# Replacements in a minibinder against a bacterial CBS domain-containing protein

The target is a bacterial CBS domain-containing protein.

Target sequence: MKPSQVNIVKMMIPKVSIALLHVNDTVRQGLEVMRYHGYTAIPVVDDKEGYLGSVTEGDFLRHILTTGKSDLKSHEQYRIGEIFRKDFCKPLPIYAPLNELVSVSFEQNFIPIVDDRNSFCGIVTRRSLIEALYLDEF

Starting binder: GKKKKKKKKKKKKKILKRFEKIIIKQKSNTLKLLKQAYKFIKKNGGDDNEALKIVELFERIDIKDYDKQLELVRKLL

A model of the two together, with the target as the first chain:
Amino acid sequence: MKPSQVNIVKMMIPKVSIALLHVNDTVRQGLEVMRYHGYTAIPVVDDKEGYLGSVTEGDFLRHILTTGKSDLKSHEQYRIGEIFRKDFCKPLPIYAPLNELVSVSFEQNFIPIVDDRNSFCGIVTRRSLIEALYLDEF
Amino acid sequence: GKKKKKKKKKKKKKILKRFEKIIIKQKSNTLKLLKQAYKFIKKNGGDDNEALKIVELFERIDIKDYDKQLELVRKLL
């Protein structure tokens, strides 16, 4: 039973291709990363690149609405740790079976992938899982 | 054989139908949030409109991604 492990490697966007945030980065820095890279979500990691959670475009939008600050400079006074959701973007291990990836993707638009030490390895998107279904790779 | 292939196809179709429902709901919620943010920033923003440009970018990226997901799901259904 090895096909599920191969499927994650084929589908995963690796860490080297992904911009990351840390809890002490400013909200303005996070907004600029999303603008520059065109991401819908950004992983948040600790100093050892352990996965802590993710921040989405929705989190930034709700932060703007909640604070009432419409200018970008004002968001230098807020930290990513104040807005990201630890319980929202559940990570899966790199050996996770395909059915678990599908199950999580019903709730999450992207899935952080971690190793046995919770180090961030990459992401699998719902779009790539749907594409895998299209290519009959299940 | 034929039974195994039919069972696999039926399971895939159930997964795809569930994806479709979830993507439609999430797209609707994202559009509502984007509309709220756009109106707020437009009313309260200064001349440079940098935050408005970011909201417009988010709209293009998110809606395009949801629409691509729906396109793929519906092709398979």
């Amino acid at each position: 039973m090895k096909p599920s492990q191969v499927n994650i490697v084929k589908m995963m966007i690796p860490k080297v291709s992904i911009a990351l945030l840390h809890v002490n980065d400013t909200v303005r820095q996070g907004l600029e990363v999303m603008r520059y890279h065109g991401y819908t979500a950004i992983p948040v990691v600790d100093d050892k690149e352990g996965y802590l959670g993710s921040v989405t475009e929705g989190d930034f939008l709700r932060h703007i609405l909640t604070t009432g600050k419409s200018d970008l400079k004002s968001h230098e006074q807020y930290r990513i740790g104040e807005i990201f959701r630890k319980d929202f973007c559940k990570p899966l291990p790199i050996y996770a079976p395909l059915n678990e990836l599908v199950s999580v993707s019903f709730e999450q638009n992207f899935i952080p992938i971690v190793d046995d030490r919770n180090s961030f390895c990459g992401i699998v998107t719902r779009r790539s899982l749907i594409e895998a279904l299209y290519l009959d790779e299940f | 054989g034929k039974k195994k292939k039919k069972k696999k196809k039926k399971k895939k179709k159930k997964i795809l139908k569930r994806f479709e429902k979830i993507i439609i709901k999430q797209k609707s919620n994202t559009l509502k949030l984007l509309k709220q943010a756009y109106k707020f920033i437009k009313k309260n923003g200064g001349d440079d409109n940098e935050a408005l440009k970011i909201v417009e970018l988010f709209e293009r990226i998110d809606i395009k991604d949801y629409d691509k997901q729906l396109e793929l799901v519906r092709k398979l259904l």

Every structure and effect on binding here is a prediction model's presumably sensible estimate, and none is measured.

## p.Leu57Tyr

Problem: Binder Leu57, in helix 2, rests against target Arg35. How does tyrosine fare there?

Solution: The variant ranks about level with the starting design, which remains the current lead. Tyrosine keeps the contact and hydrogen-bonds to the backbone of target Arg35, with no evident benefit.

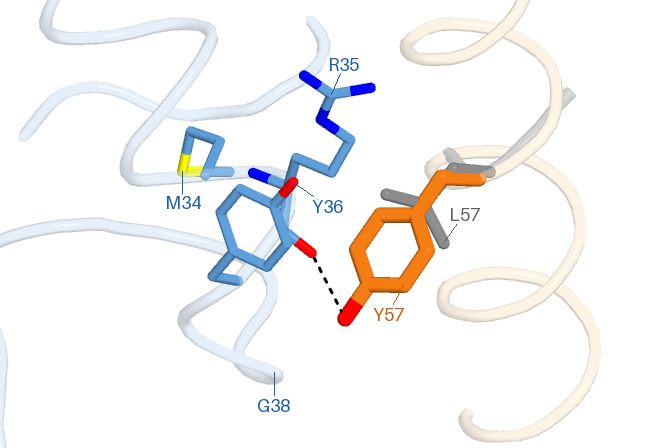
Close-up of p.Leu57Tyr, with the old side chain gray, the new one orange and target residues, including Arg35, blue. Throughout, dashed lines are the polar contacts of just the one model drawn; the description keeps to bonds found in a majority of the models.

## p.Arg18Tyr + p.Ile23Met + p.Leu34Ile + p.Phe58His

Problem: Binder Arg18, Ile23 and Leu34, in helix 1, touch target Phe106, Arg126 and Leu61, respectively. In helix 2, binder Phe58 meets target Leu31, Met34, Glu57 and Leu61. What follows from replacing all four?

Solution: Predicted affinity falls sharply, and the binder cannot be placed reliably. Polar histidine may suit the largely hydrophobic patch poorly, but its effect is not isolated.

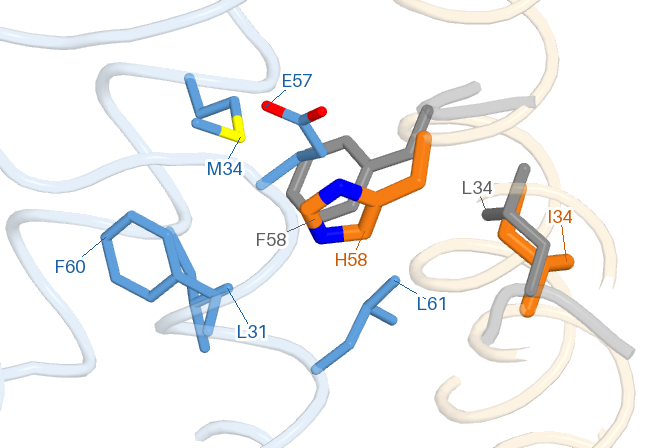
The p.Phe58His + p.Leu34Ile replacements near target Leu31, Met34 and Leu61.

## p.Phe58Trp

Problem: Binder Phe58 lies against target Leu31, Met34, Glu57 and Leu61. What does the larger tryptophan do?

Solution: The ranking hardly moves. Tryptophan retains only target Glu57 and Leu61, suggesting some latitude in how this patch is covered.

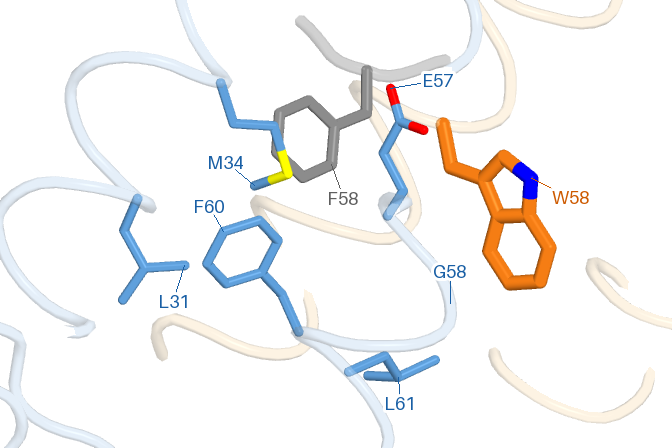
View of p.Phe58Trp with target Leu31, Met34, Glu57 and Leu61.

## p.Ile23Tyr

Problem: Binder Ile23, in helix 1, leans on target Arg126. How does tyrosine compare?

Solution: This is a far poorer predicted binder. Tyrosine still touches target Arg126, but binder Asp65 and Gln69 lose their hydrogen bonds to target Asn109, and Gln69 also loses its bond to target Arg126. The bulky ring probably disturbs this polar network, although binder Gln26 gains a bond to target Asn109.

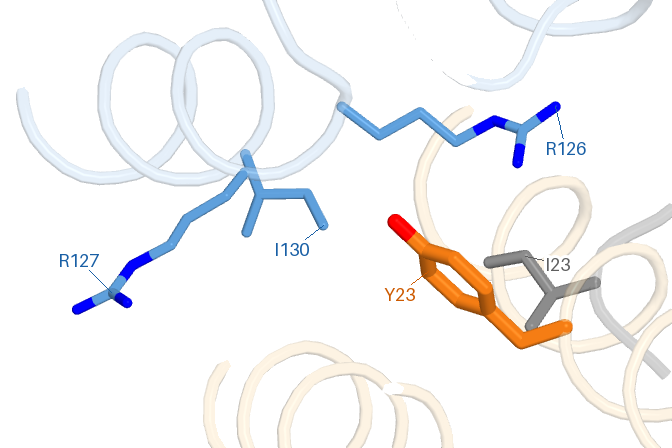
The p.Ile23Tyr replacement beside target Arg126, Arg127 and Ile130.

## p.Ile61Ser + p.Asp62Val

Problem: In helix 2, binder Ile61 touches target Gly38, while binder Asp62 sits near the similarly charged target Glu57. What happens with serine and valine?

Solution: The variant ranks better and becomes the current lead. Serine hydrogen-bonds to the backbone of target Gly38, while valine and binder Thr30 settle against target Glu57. Relief of charge repulsion and the added bond may both contribute.

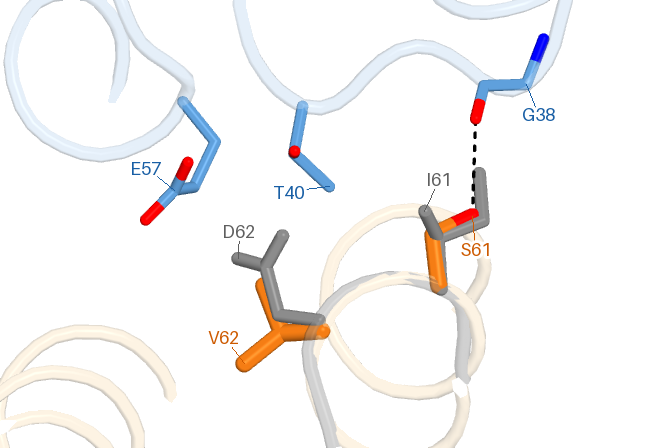
View of p.Ile61Ser + p.Asp62Val with target Gly38, Thr40 and Glu57.

## p.Leu57Ala

Problem: Binder Leu57 still rests on target Arg35. What is the effect of shortening it to alanine?

Solution: Predicted affinity rises, and the replacement is carried forward. Alanine only grazes target Arg35. Elsewhere, binder Phe58 gains target Phe60 and binder Phe19 gains target Val102 and Leu133, while some other contacts lapse. A small residue may let the helices settle differently, though simple crowding is doubtful because tyrosine was tolerated earlier.

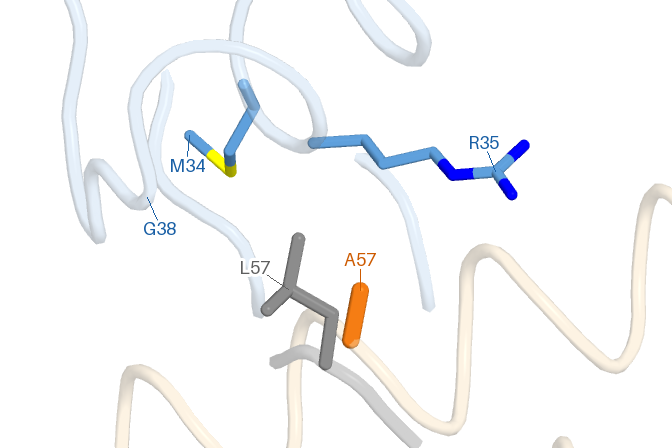
The p.Leu57Ala replacement near target Met34, Arg35 and Gly38.

## p.Leu33Ile + p.Ala37Glu + p.Ile54Phe + p.Ala57Gly

Problem: Binder Leu33 touches target Gly58, Leu61 and Arg62, and binder Ala37 also meets that leucine. Binder Ile54 contacts target Leu31, Arg35 and Leu72, with binder Ala57 brushing the same arginine. How does this combination rank?

Solution: It ranks far worse. Binder Ile33 and Gly57 make no lasting contact, binder Glu37 approaches the negative target Glu57, and binder Phe54 shifts toward target Met34, Glu57 and Phe60. Repulsion, lost packing and glycine's weak helix preference are all plausible causes.

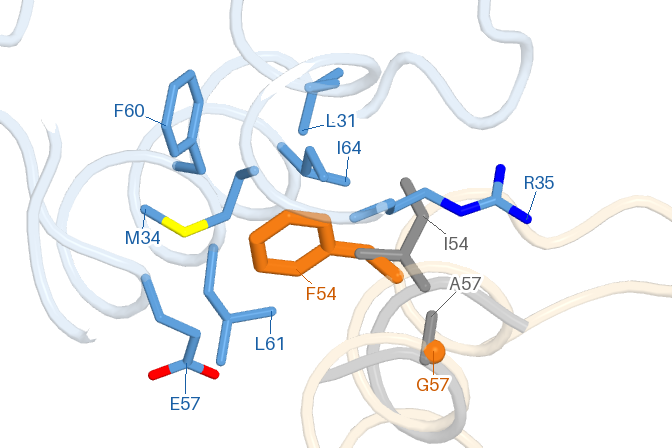
View of p.Ile54Phe + p.Ala57Gly near target Leu31, Arg35 and Phe60, with the old binder superimposed on the new pose.

## p.Ile54Thr + p.Phe58Ile

Problem: Binder Ile54 touches target Leu31, Arg35 and Leu72, while binder Phe58 spans target Leu31, Met34, Arg35, Glu57, Phe60 and Leu61. What do smaller residues do here?

Solution: Predicted affinity is essentially unchanged. Threonine loses target Leu72, and isoleucine keeps only target Met34 and Glu57. The contacts do not explain why this thinner packing is tolerated.

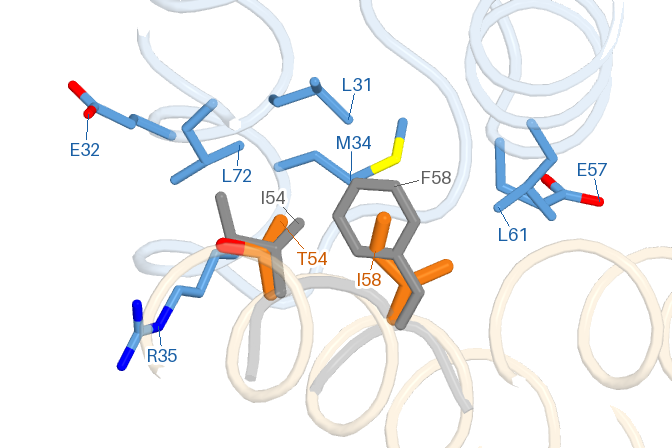
The p.Phe58Ile + p.Ile54Thr replacements with target Leu31, Met34, Arg35 and Glu57.

## p.Gln26Glu

Problem: Binder Gln26, in helix 1, hydrogen-bonds to target Arg126. What does a negative charge change?

Solution: The variant ranks about the same. Glutamate forms a salt bridge with that arginine, perhaps merely exchanging one polar interaction for a comparable one.

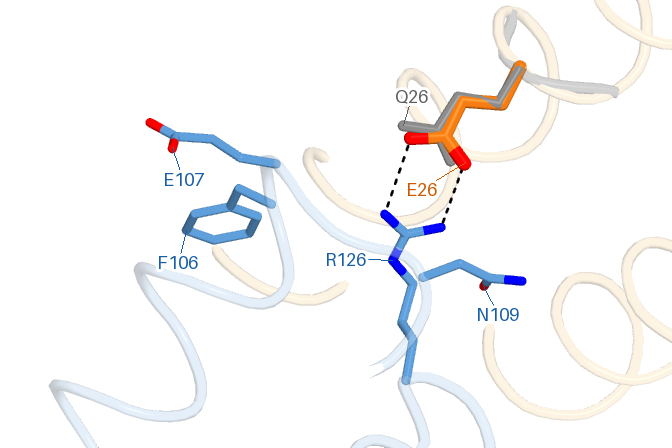
Close-up of p.Gln26Glu with target Asn109 and Arg126.

## p.Ile15Ala + p.Gln26Asn + p.Leu34Ser + p.Gln69Ile

Problem: Binder Ile15, Gln26 and Leu34 contact target Phe106, Arg126 and Leu61, respectively. Binder Gln69, in helix 2, hydrogen-bonds to target Asn109 and Arg126 and touches Arg127. How do these replacements fare?

Solution: The result is a poorer predicted binder. The shortened helix 1 residues scarcely reach their partners, and binder Ile69 retains only target Arg127. Lost packing and lost hydrogen bonds probably share responsibility.

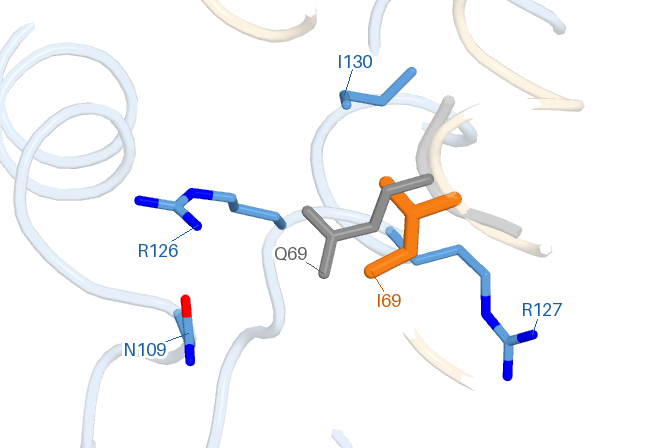
The p.Gln69Ile replacement near target Asn109, Arg126 and Arg127.

## p.Lys75Glu

Problem: In the current lead, binder Lys75, late in helix 2, has no persistent target partner. Does reversing its charge matter?

Solution: Predicted affinity holds steady. Glutamate finds no stable partner either, which probably explains the indifference.

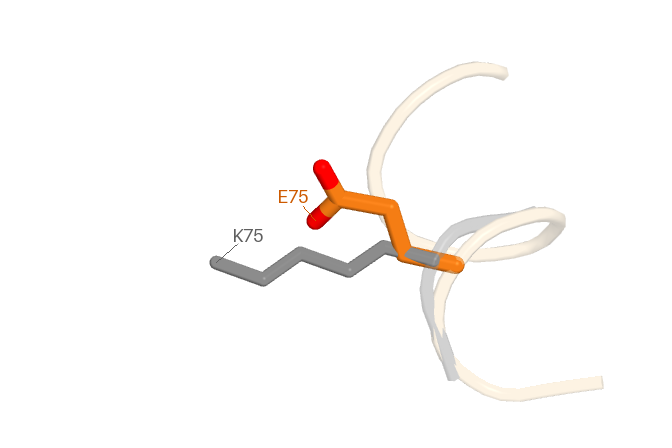
Close-up of p.Lys75Glu, with no target residue near enough to draw.

## p.Arg18Leu + p.Ile41Val + p.Phe58Leu + p.Gln69Glu

Problem: Binder Arg18 touches target Phe106, and binder Ile41 meets target Ile64 and Ser70. Binder Phe58 covers the patch around target Met34, while binder Gln69 bonds to target Asn109 and Arg126. Where does this variant rank?

Solution: It ranks worse than the current lead. Binder Leu18 keeps its partner, but Val41 hardly reaches the target and Leu58 holds only target Met34. Binder Glu69 forms a salt bridge with target Arg126 but loses Asn109. Any of these losses could contribute.

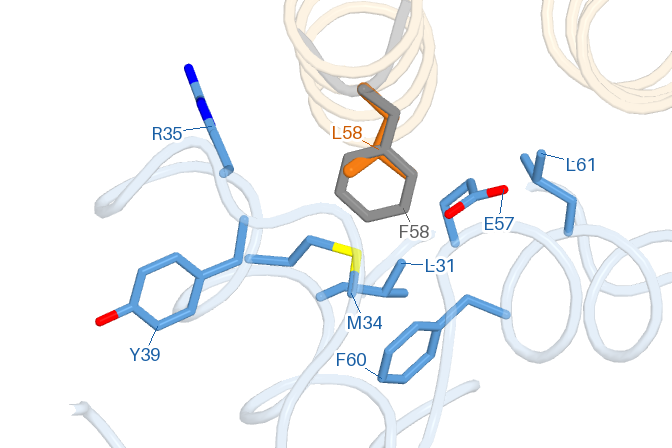
View of p.Phe58Leu among target Leu31, Met34, Phe60 and Leu61.

## p.Phe19Trp

Problem: Binder Phe19, in helix 1, nestles among target Val102, Ser105, Phe106, Arg126, Ile130 and Leu133. What comes of enlarging its ring?

Solution: The variant is a comparable predicted binder. Tryptophan reaches target Leu129 and hydrogen-bonds to target Ser105, while binder Ile22 loses target Phe106. Gains and losses may cancel.

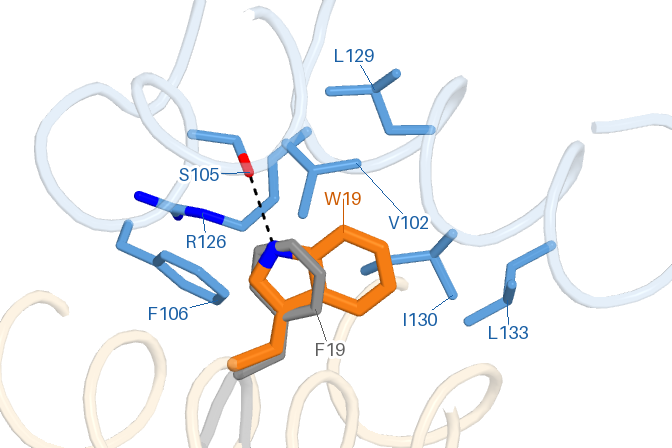
The p.Phe19Trp replacement with target Ser105, Phe106 and Leu129.

## p.Lys68Tyr

Problem: Binder Lys68, in helix 2, lies along target Arg127. How does tyrosine perform?

Solution: There is little change in rank. Tyrosine keeps that contact and hydrogen-bonds to target Glu131, a bond that may offer little advantage over bonding to water.

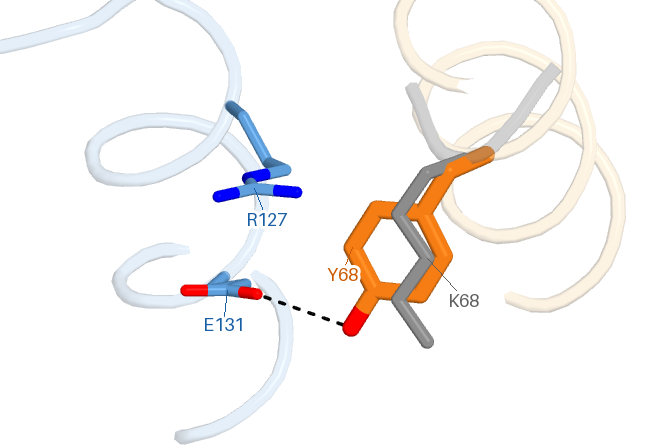
View of p.Lys68Tyr beside target Arg127 and Glu131.

## p.Tyr66His

Problem: Binder Tyr66, in helix 2, skims target Asn109 and Arg126. What happens with histidine?

Solution: Predicted affinity stays much the same. Histidine has no consistent target contact, suggesting that the tyrosine contributes little in the current lead.

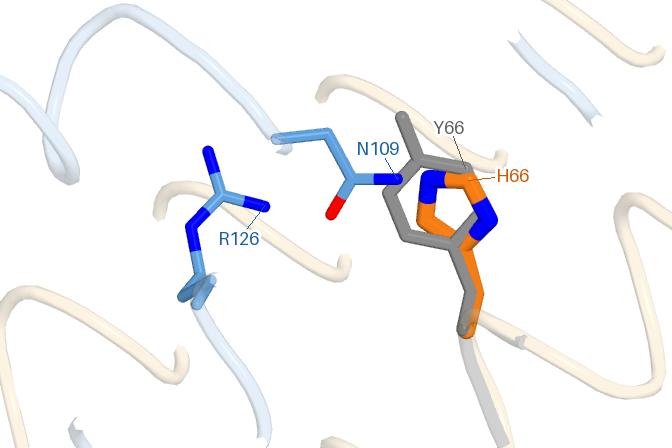
The p.Tyr66His replacement near target Asn109 and Arg126.

## p.Gly45Ala + p.Ala51Gln + p.Ile54Glu + p.Gln69Trp

Problem: Binder Gly45, in the loop, grazes target Ser70, and binder Ala51 brushes target Ser70 and Leu72. Binder Ile54 touches target Leu31, Arg35 and Leu72, while binder Gln69 bonds to target Asn109 and Arg126. What is the combined effect?

Solution: The variant ranks far worse, and no dependable binding arrangement emerges. A charge beside the target's leucines or a bulky ring in the polar network could be responsible, but neither is tested alone.

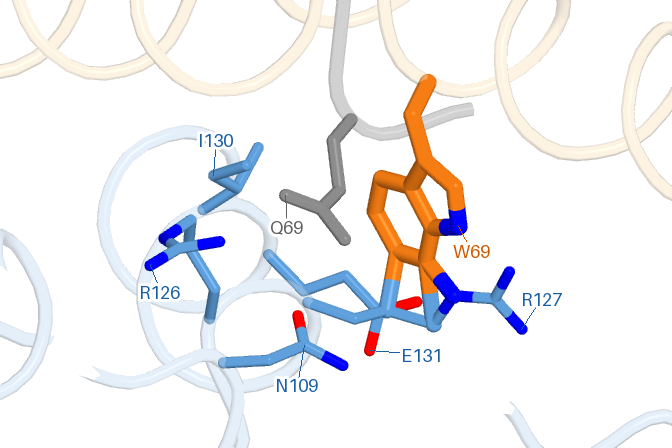
Close-up of p.Gln69Trp with target Asn109, Arg126 and Ile130.

## p.Gln26Glu + p.Thr30Lys + p.Phe40Leu + p.Ala51Phe

Problem: Binder Gln26 bonds to target Arg126, and binder Thr30 touches target Glu57. Binder Phe40 meets target Leu65, Gly68 and Ser70, while binder Ala51 just reaches target Ser70 and Leu72. How does this set compare?

Solution: It is a better predicted binder and becomes the current lead. Binder Glu26 and Lys30 form salt bridges with target Arg126 and Glu57, respectively. Binder Leu40 contacts target Ile64, Leu65 and Gly68, and binder Phe51 fits among target Ile64, Ser70, Asp71, Leu72 and His75. Since p.Gln26Glu alone was neutral, the gain probably involves the other replacements, whose charge pairing and packing cannot be separated.

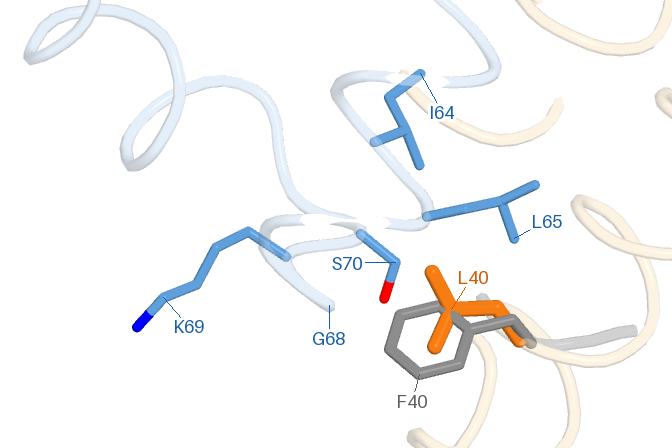
The p.Phe40Leu replacement beside target Ile64, Leu65 and Gly68.

## What this target wants from a binder

The best design ranks far better than the start and has a confidently predicted interface. It carries p.Gln26Glu + p.Thr30Lys + p.Phe40Leu + p.Ala51Phe + p.Leu57Ala + p.Ile61Ser + p.Asp62Val.

Final binder: GKKKKKKKKKKKKKILKRFEKIIIKEKSNKLKLLKQAYKLIKKNGGDDNEFLKIVEAFERSVIKDYDKQLELVRKLL

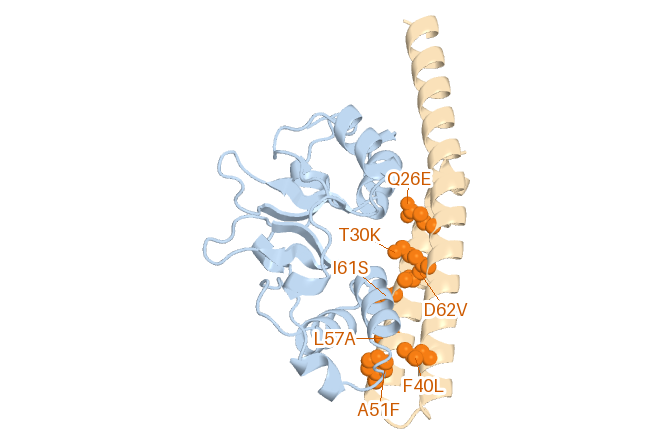
The final complex, with the target pale blue, the binder pale orange and side chains that differ from the start as orange spheres.

The predictions favor hydrophobic cover over two regions. In one, an aromatic at binder position 19, supported by Ile15, Ile22, Leu72 and Val73, covers the area around target Phe106 and Ile130. In the other, binder leucines 33, 34 and 40 line target Leu61 and Leu65, beside Ile54 and a hydrophobic residue at binder position 58. Binder Phe51 extends this surface toward target Leu72.

Alanine is favored at binder position 57, the only replacement to improve the ranking by itself. Support for serine at 61, facing the backbone of target Gly38, comes from a combined variant, as does support for valine at 62 and lysine at 30 near target Glu57. Binder position 26 accepts glutamine or glutamate opposite target Arg126, while Asp65 and Gln69 supply hydrogen bonds to target Asn109.

The clearest thing to avoid is tyrosine at binder position 23. More tentatively, the predictions disfavor acidic residues near target Glu57, trimming several packing residues across the interface, and replacing binder Gln69. Extra hydrogen bonds alone do not reliably raise predicted affinity.